User: What surface does this 86-residue minibinder cover on ClpS, the ATP-dependent Clp protease adapter protein from a Prevotellaceae bacterium?

Target: MSQQGTSVRERQDTHTEAPRSYRVWLLNDDFTPMDFVVEILCGLFDKAPVIAENIMMRVHRSGRAVAGVYSFDVAHSKAEKAMRLAREHQYPLRLEVTED

Starting binder: PPEFLFRVAADEEGYDEAVDYLMSLLAAPEIEDDDIDRFIDLVERGQAAFEENPGDLSRRDVALLRYLFRRALERLRALREAAEAQ

Backbone model:
Amino acid sequence: MSQQGTSVRERQDTHTEAPRSYRVWLLNDDFTPMDFVVEILCGLFDKAPVIAENIMMRVHRSGRAVAGVYSFDVAHSKAEKAMRLAREHQYPLRLEVTED
Amino acid sequence: PPEFLFRVAADEEGYDEAVDYLMSLLAAPEIEDDDIDRFIDLVERGQAAFEENPGDLSRRDVALLRYLFRRALERLRALREAAEAQ
């Protein structure tokens, strides 16, 4: 006997929203090397090399660009890790997280 | 023909066109084997002209062009090696 009666409602949350997505922005600066930006886009944001280069070029030309879109925790973790790696190399690279 | 060889250092439009052109070579899904040597020659001549006279470009703009020229040539030369190995 593997079938049990159904527990119809154990949660009373009737206003659940769809999971929210968050953008991670890379911001331009005059000191962080372009090779480093491409490396973090490939390594931390899982971008193919040519995509990473396109993002890097947009950061340079437009002041900022989206590195990726993730859940709240993943977006903040990736942004914080990228900035920690930048600071280890004395680069002022900044990333920001906004709701998508 | 791309005029970026004559405009990279001369004005902002030449710079932007050179950046767009080099990015298009990096992003192109395929480059015909018969065109590879022509593209290498064009990009090498553009790089030489740029390094000879970078003009009044900012240090950051020079860094971007240097990056893009190097990467475009790396891709084109890898494609040539692959084509020659066939």
């Amino acid at each position: 006997m593997s079938q049990q009666g159904t527990s119809v409602r154990e949660r009373q949350d009737t206003h659940t929203e769809a999971p929210r997505s968050y953008r991670v922005w890379l911001l331009n600066d005059d000191f962080t090397p372009m090779d480093f930006v491409v490396e973090i886009l490939c390594g931390l944001f899982d971008k193919a090399p040519v995509i990473a280069e396109n993002i890097m070029m947009r950061v340079h030309r437009s002041g900022r660009a989206v590195a990726g879109v993730y859940s709240f925790d993943v977006a903040h973790s990736k942004a914080e890790k990228a900035m920690r790696l930048a600071r280890e190399h004395q680069y002022p690279l900044r990333l920001e997280v906004t709701e998508d | 023909p791309p005029e970026f060889l004559f405009r990279v250092a001369a004005d902002e439009e030449g710079y932007d066109e050179a950046v767009d052109y080099l990015m298009s070579l990096l992003a192109a899904p395929e480059i015909e084997d018969d065109d590879i040597d022509r593209f290498i020659d064009l990009v090498e001549r553009g790089q030489a002209a740029f390094e000879e006279n970078p003009g009044d470009l900012s240090r950051r703009d020079v860094a971007l062009l240097r990056y893009l020229f190097r990467r475009a040539l790396e891709r084109l030369r890898a494609l040539r090696e692959a084509a020659e190995a066939q």

Advisor: It covers a mostly helical patch where the target's M34, M56 and M57 lie among charged and polar residues, including D35, E53, H60 and R61, beside a loop containing D29, D30 and T32. The binder meets it with helices 1 and 3. All structures and outcomes here are computed, so the verdicts reflect predictions and no measured affinity.

User: With the starting binder as the template, what does D20->K do?

Advisor: It is predicted to be neutral. In helix 1, D20 forms a salt bridge with target R61, whereas lysine makes no lasting contact, so that bridge appears dispensable here. The template stays.

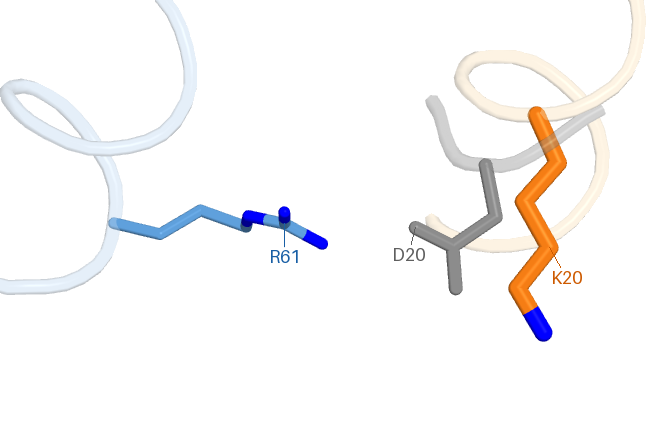
D20->K beside target R61, with the old side chain gray, the new one orange and target residues blue. Here and below, any dashes link polar atoms that lie close in one sampled model; the text goes by what most predictions agree on, which may be fewer bonds.

User: And M23->E, on the same helix?

Advisor: Predicted affinity decreases. Methionine rests against target E53, N54 and M57. Glutamate keeps M57 and hydrogen-bonds to N54, but leaves E53, perhaps because burying a negative charge near another acid is costly. Elsewhere, binder L68 reaches M57 and binder A63 loses target M34.

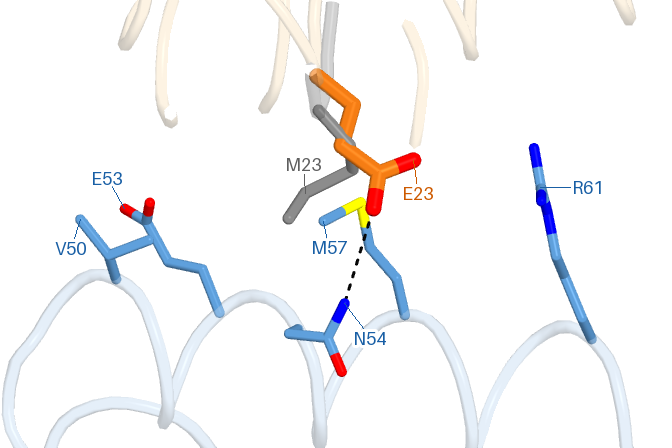
M23->E with target V50, E53, N54, M57 and R61.

User: What about R60->E with L64->M, in helix 3?

Advisor: Together they are predicted to be neutral. Binder R60 hydrogen-bonds to the backbone of target D29 and T32 and lies against D30, M34 and H60. Glutamate retains only H60 and sits near the like charge of D30. Methionine keeps leucine's contacts with target M34, M56 and H60 and adds M57. A gain could be offsetting a loss, but the pair cannot establish that. Neither is kept.

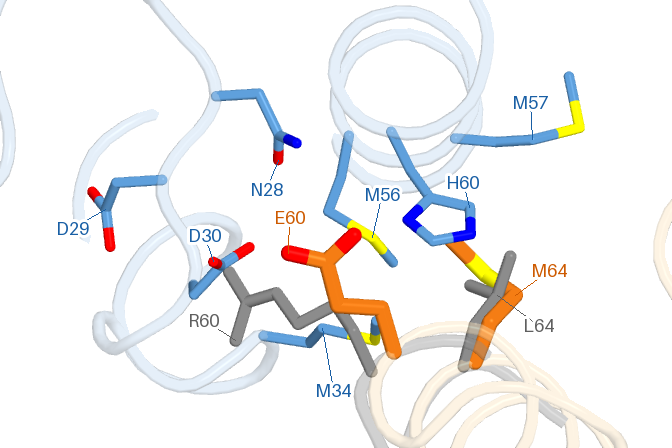
R60->E and L64->M with target N28, D29, D30, M34, M56, M57 and H60.

User: How does M23->Q with R60->N fare?

Advisor: This variant is predicted to destabilize the complex greatly. Glutamine touches only target M57, giving up E53 and N54. Asparagine hydrogen-bonds to target D30 and H60 but loses arginine's hold on the loop backbone and M34. Both sites lose coverage, and either could be responsible.

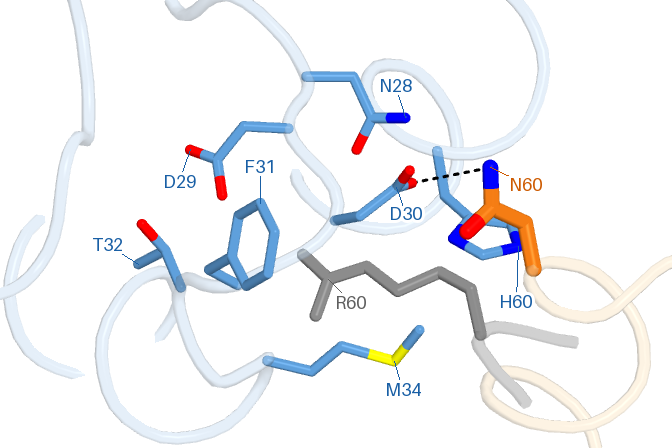
R60->N with target N28, D29, D30, F31, T32, M34 and H60.

User: What happens with L26->A and R70->E?

Advisor: Predicted affinity decreases sharply. L26, in helix 1, only grazes target V50 and E53, while R70, in helix 3, forms a salt bridge with target D35. Neither replacement keeps a contact, and binder M23 loses target N54. Reversing the charge facing D35 is a plausible cause, though the smaller alanine may contribute.

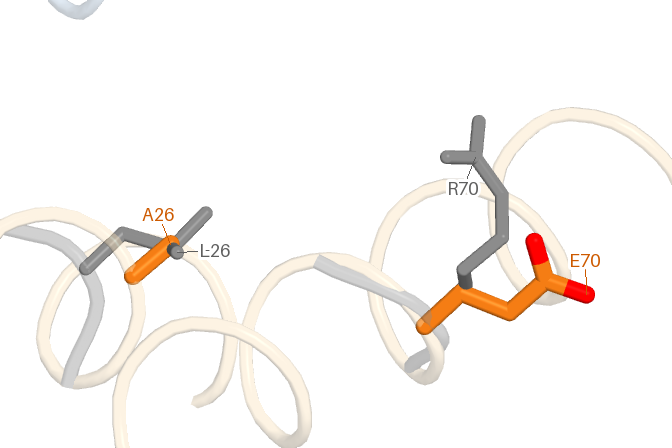
L26->A and R70->E, with the old binder laid onto the new pose and no target residue close enough to draw.

User: And D16->A with L68->F?

Advisor: The pair is predicted to be beneficial and becomes the template. In helix 1, alanine trades aspartate's salt bridge with target R61 for a backbone hydrogen bond. In helix 3, L68 has no consistent contact, but phenylalanine reaches target E53, M56 and M57, while binder M23 lets go of M57. An aromatic ring suits those methionines and may explain the gain, although neither mutation is seen alone.

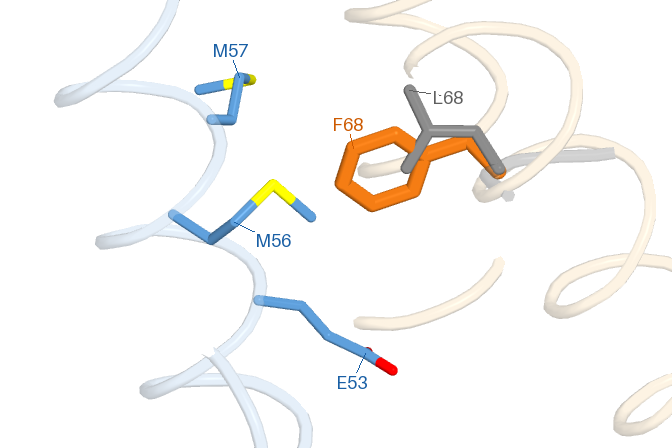
L68->F with target E53, M56 and M57.

User: On that template, what does R71->H do?

Advisor: It is predicted to be strongly deleterious. This helix 3 arginine lies along target E53 and forms a salt bridge with it. The shorter, mostly uncharged histidine hydrogen-bonds to target D35 instead, and binder A16 loses its bond to target R61. E53 seems to favor a long, positive partner.

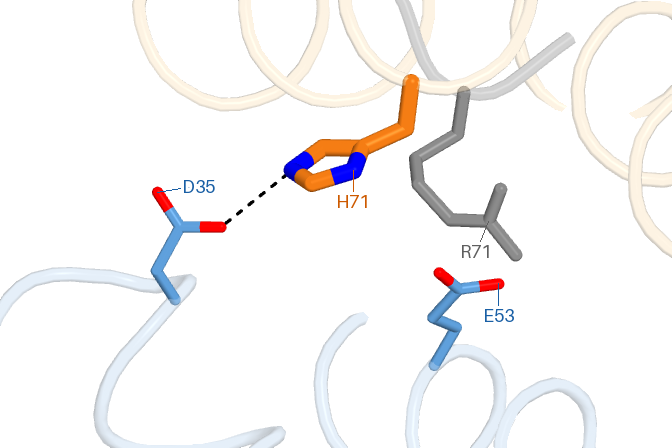
R71->H with target D35 and E53.

User: What about L26->F?

Advisor: Predicted affinity decreases markedly. Phenylalanine presses against target V50 and E53, which leucine only brushes. Binder M23 regains target M57, while binder A16 loses its bond to target R61. The contacts do not readily explain so large a drop, though the ring might shift how helix 1 sits.

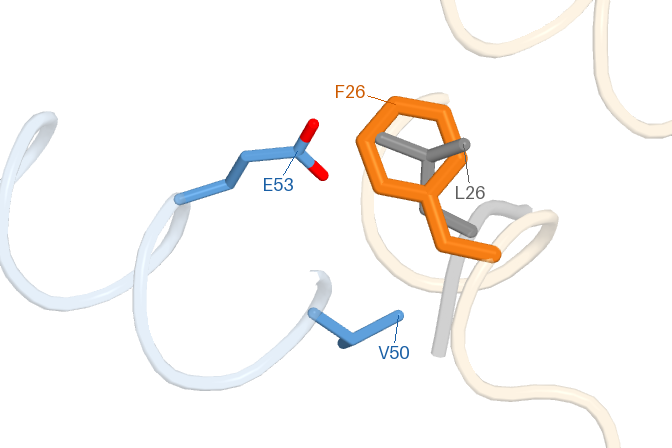
L26->F with target V50 and E53.

User: How do D20->Q and R60->K work together?

Advisor: They are predicted to destabilize the complex. Glutamine drops the bridge to target R61, and lysine keeps only target H60, losing the loop and M34. Binder E12, Y15 and D61 pick up target R61, while binder A63 and Y67 lose target M34 and D35. The cause is unclear, since earlier variants shed that bridge or the loop bonds without penalty.

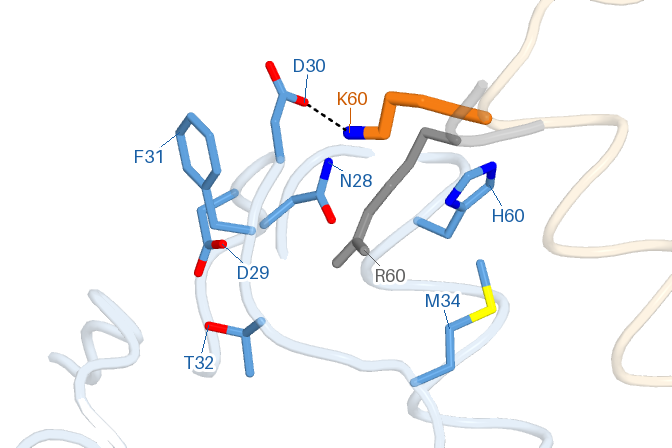
R60->K with target N28, D29, D30, F31, T32, M34 and H60.

User: And L26->V with A27->R?

Advisor: The combination is predicted to be deleterious. Valine only skims target E53. Arginine, replacing a helix 1 alanine that hardly reaches target V50, forms a salt bridge with E53 and a hydrogen bond with N54. However, binder A16 and D20 both lose target R61, and binder M23 trades N54 for M57. New bonds at one end of the helix may come at the other end's expense.

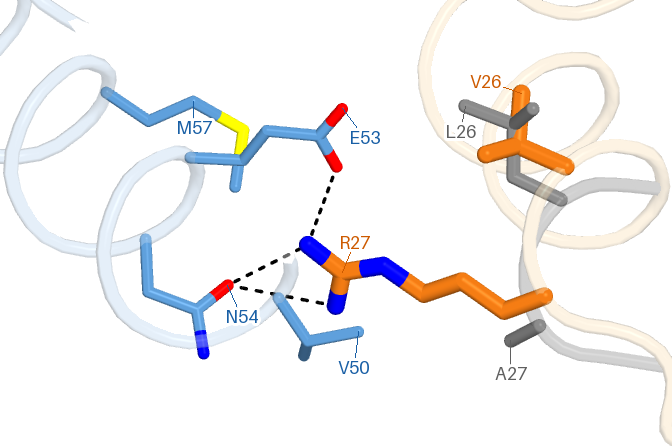
A27->R and L26->V with target V50, E53, N54 and M57, the old binder laid onto the new pose.

User: What does L26->Y do?

Advisor: It is predicted to destabilize the complex severely. Tyrosine turns leucine's glancing contacts into firmer contact with target V50 and a hydrogen bond to E53, while binder A63 loses target M34. Taken with phenylalanine, this suggests that an aromatic ring fits poorly here, whatever contacts it adds.

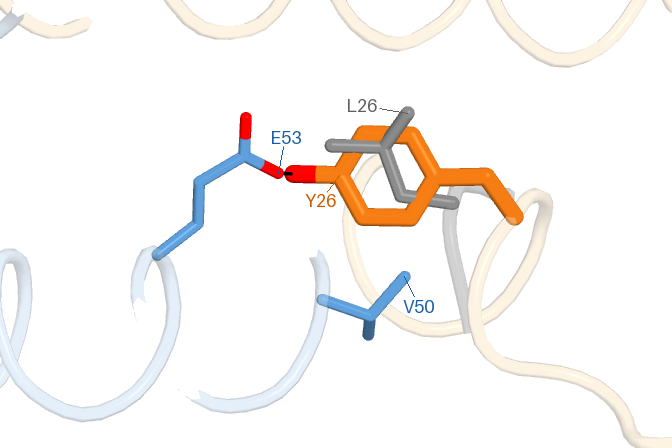
L26->Y with target V50 and E53.

User: How about D61->L, in helix 3?

Advisor: Predicted affinity decreases. Aspartate hydrogen-bonds to target H60, which a leucine side chain cannot do. Binder A63 and L64 also lose target M34 and M56, respectively, so the bond may help seat this part of the helix.

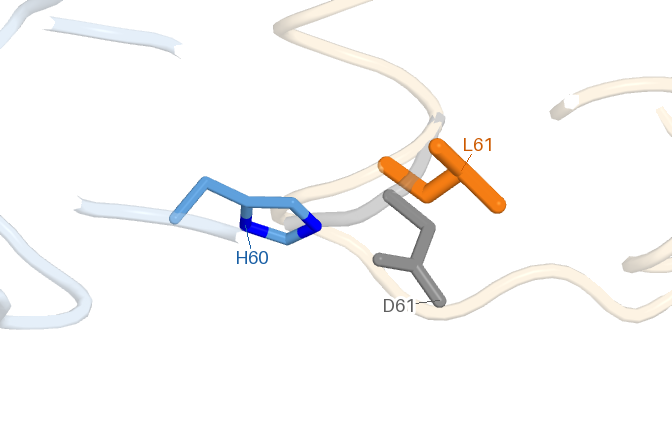
D61->L with target H60.

User: And L64->W?

Advisor: It is predicted to be highly deleterious. Leucine nestles among target M34, M56 and H60. With tryptophan, the binder cannot be placed reliably, so there are no new contacts to interpret. The ring is probably too bulky for the space.

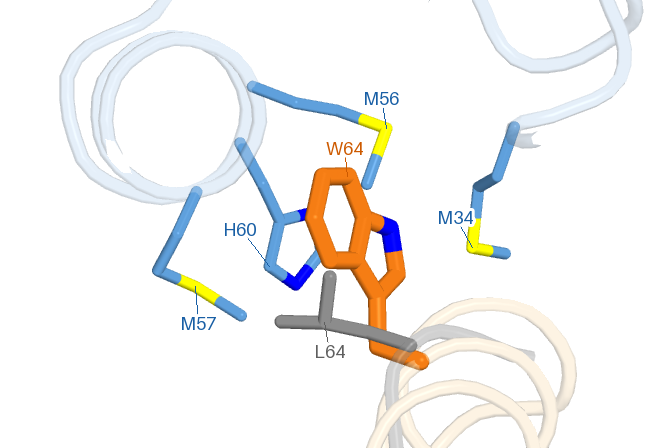
L64->W with target M34, M56, M57 and H60.

User: What happens with M23->Y?

Advisor: Predicted affinity increases, and this variant becomes the template. Methionine here touches target V50, E53 and N54. Tyrosine keeps these, extends to M57 and hydrogen-bonds to the V50 backbone. A broad ring with a polar tip seems well matched to this partly greasy, partly polar surface.

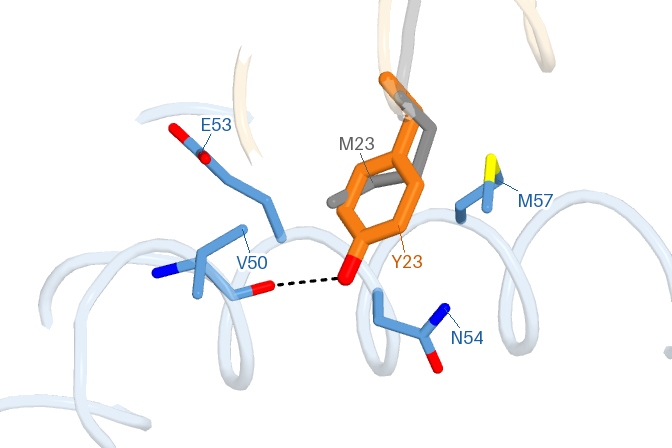
M23->Y with target V50, E53, N54 and M57.

User: What does L64->M do by itself?

Advisor: It is predicted to be neutral, so leucine stays. Methionine meets the same target M34, M56 and H60, suggesting that a flexible hydrophobic chain of similar size serves equally well. Elsewhere, binder Y15 gains a hydrogen bond to target H60, and binder A16 loses its bond to target R61.

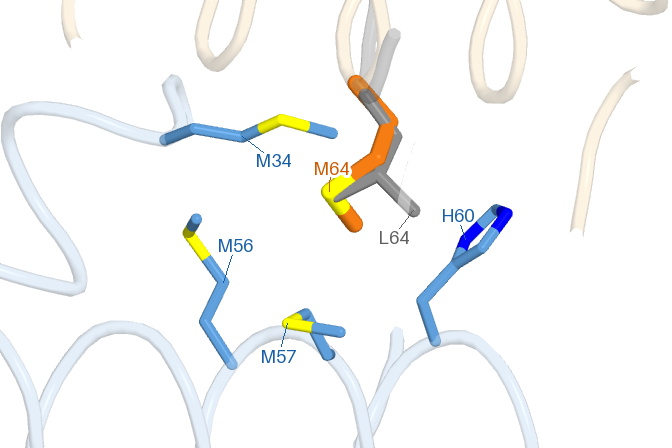
L64->M with target M34, M56, M57 and H60.

User: And Y23->H?

Advisor: Predicted affinity decreases steeply. Histidine keeps target N54 and M57 but loses E53 and V50, including the backbone hydrogen bond. The smaller ring apparently cannot span the patch, and a bond from binder Y15 to target H60 does not make up for it.

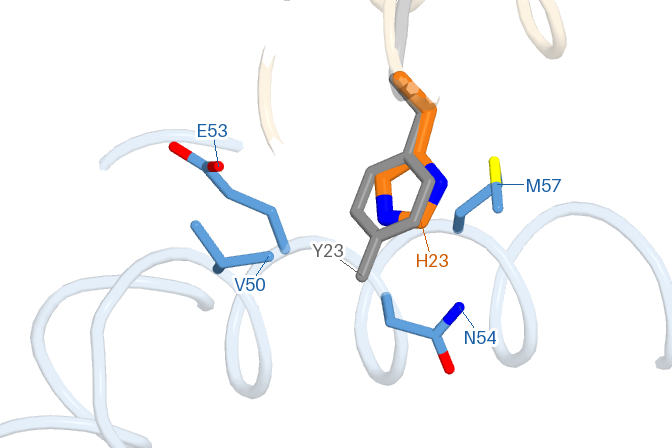
Y23->H with target V50, E53, N54 and M57.

User: What about L25->I, in helix 1?

Advisor: It is predicted to be neutral and is not kept. Neither side chain engages the target consistently. Binder Y15 again bonds to target H60, with no evident benefit.

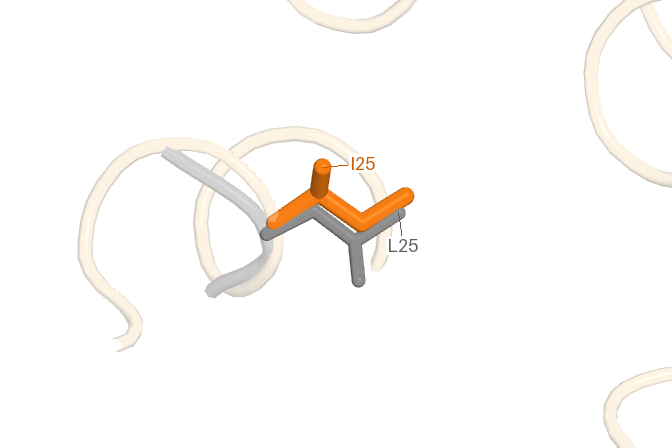
L25->I, with no target residue close enough to draw.

User: Which design comes out best, and what does this target want from a binder?

Advisor: The best carries D16->A, M23->Y and L68->F. It is predicted to bind far better than the start, with a confidently modelled interface.

Final binder: PPEFLFRVAADEEGYAEAVDYLYSLLAAPEIEDDDIDRFIDLVERGQAAFEENPGDLSRRDVALLRYFFRRALERLRALREAAEAQ

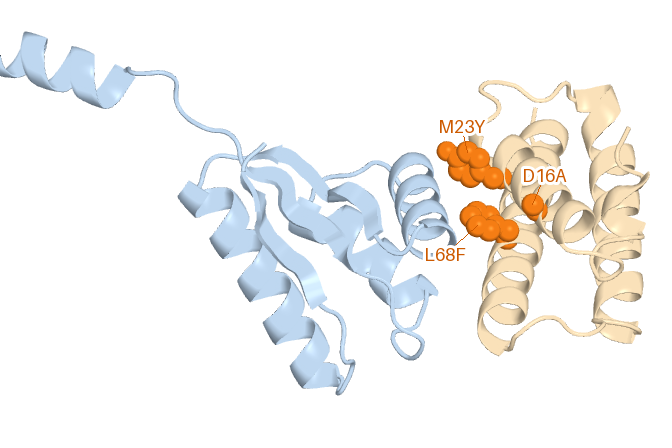
The final complex, with the target pale blue, the binder pale orange and side chains that differ from the start as orange spheres.

The predictions favor hydrophobic cover over the target's methionines: leucine or methionine at binder position 64 against M34 and M56, and probably phenylalanine at 68 against M56 and M57. At 23 they favor tyrosine, spanning target V50 to M57 and bonding to the backbone. Binder Y67, never varied, lies across target D35, E53 and M56.

Around this core, they favor binder R71 facing target E53, binder D61 bonding to target H60 and, less certainly, binder R70 facing target D35. Salt bridges to target R61 look optional, and binder R60's role remains uncertain.

They disfavor tryptophan at binder position 64, aromatic rings at 26, glutamate or histidine at 23, histidine at 71 and leucine at 61. Extra contacts alone do not ensure higher predicted affinity.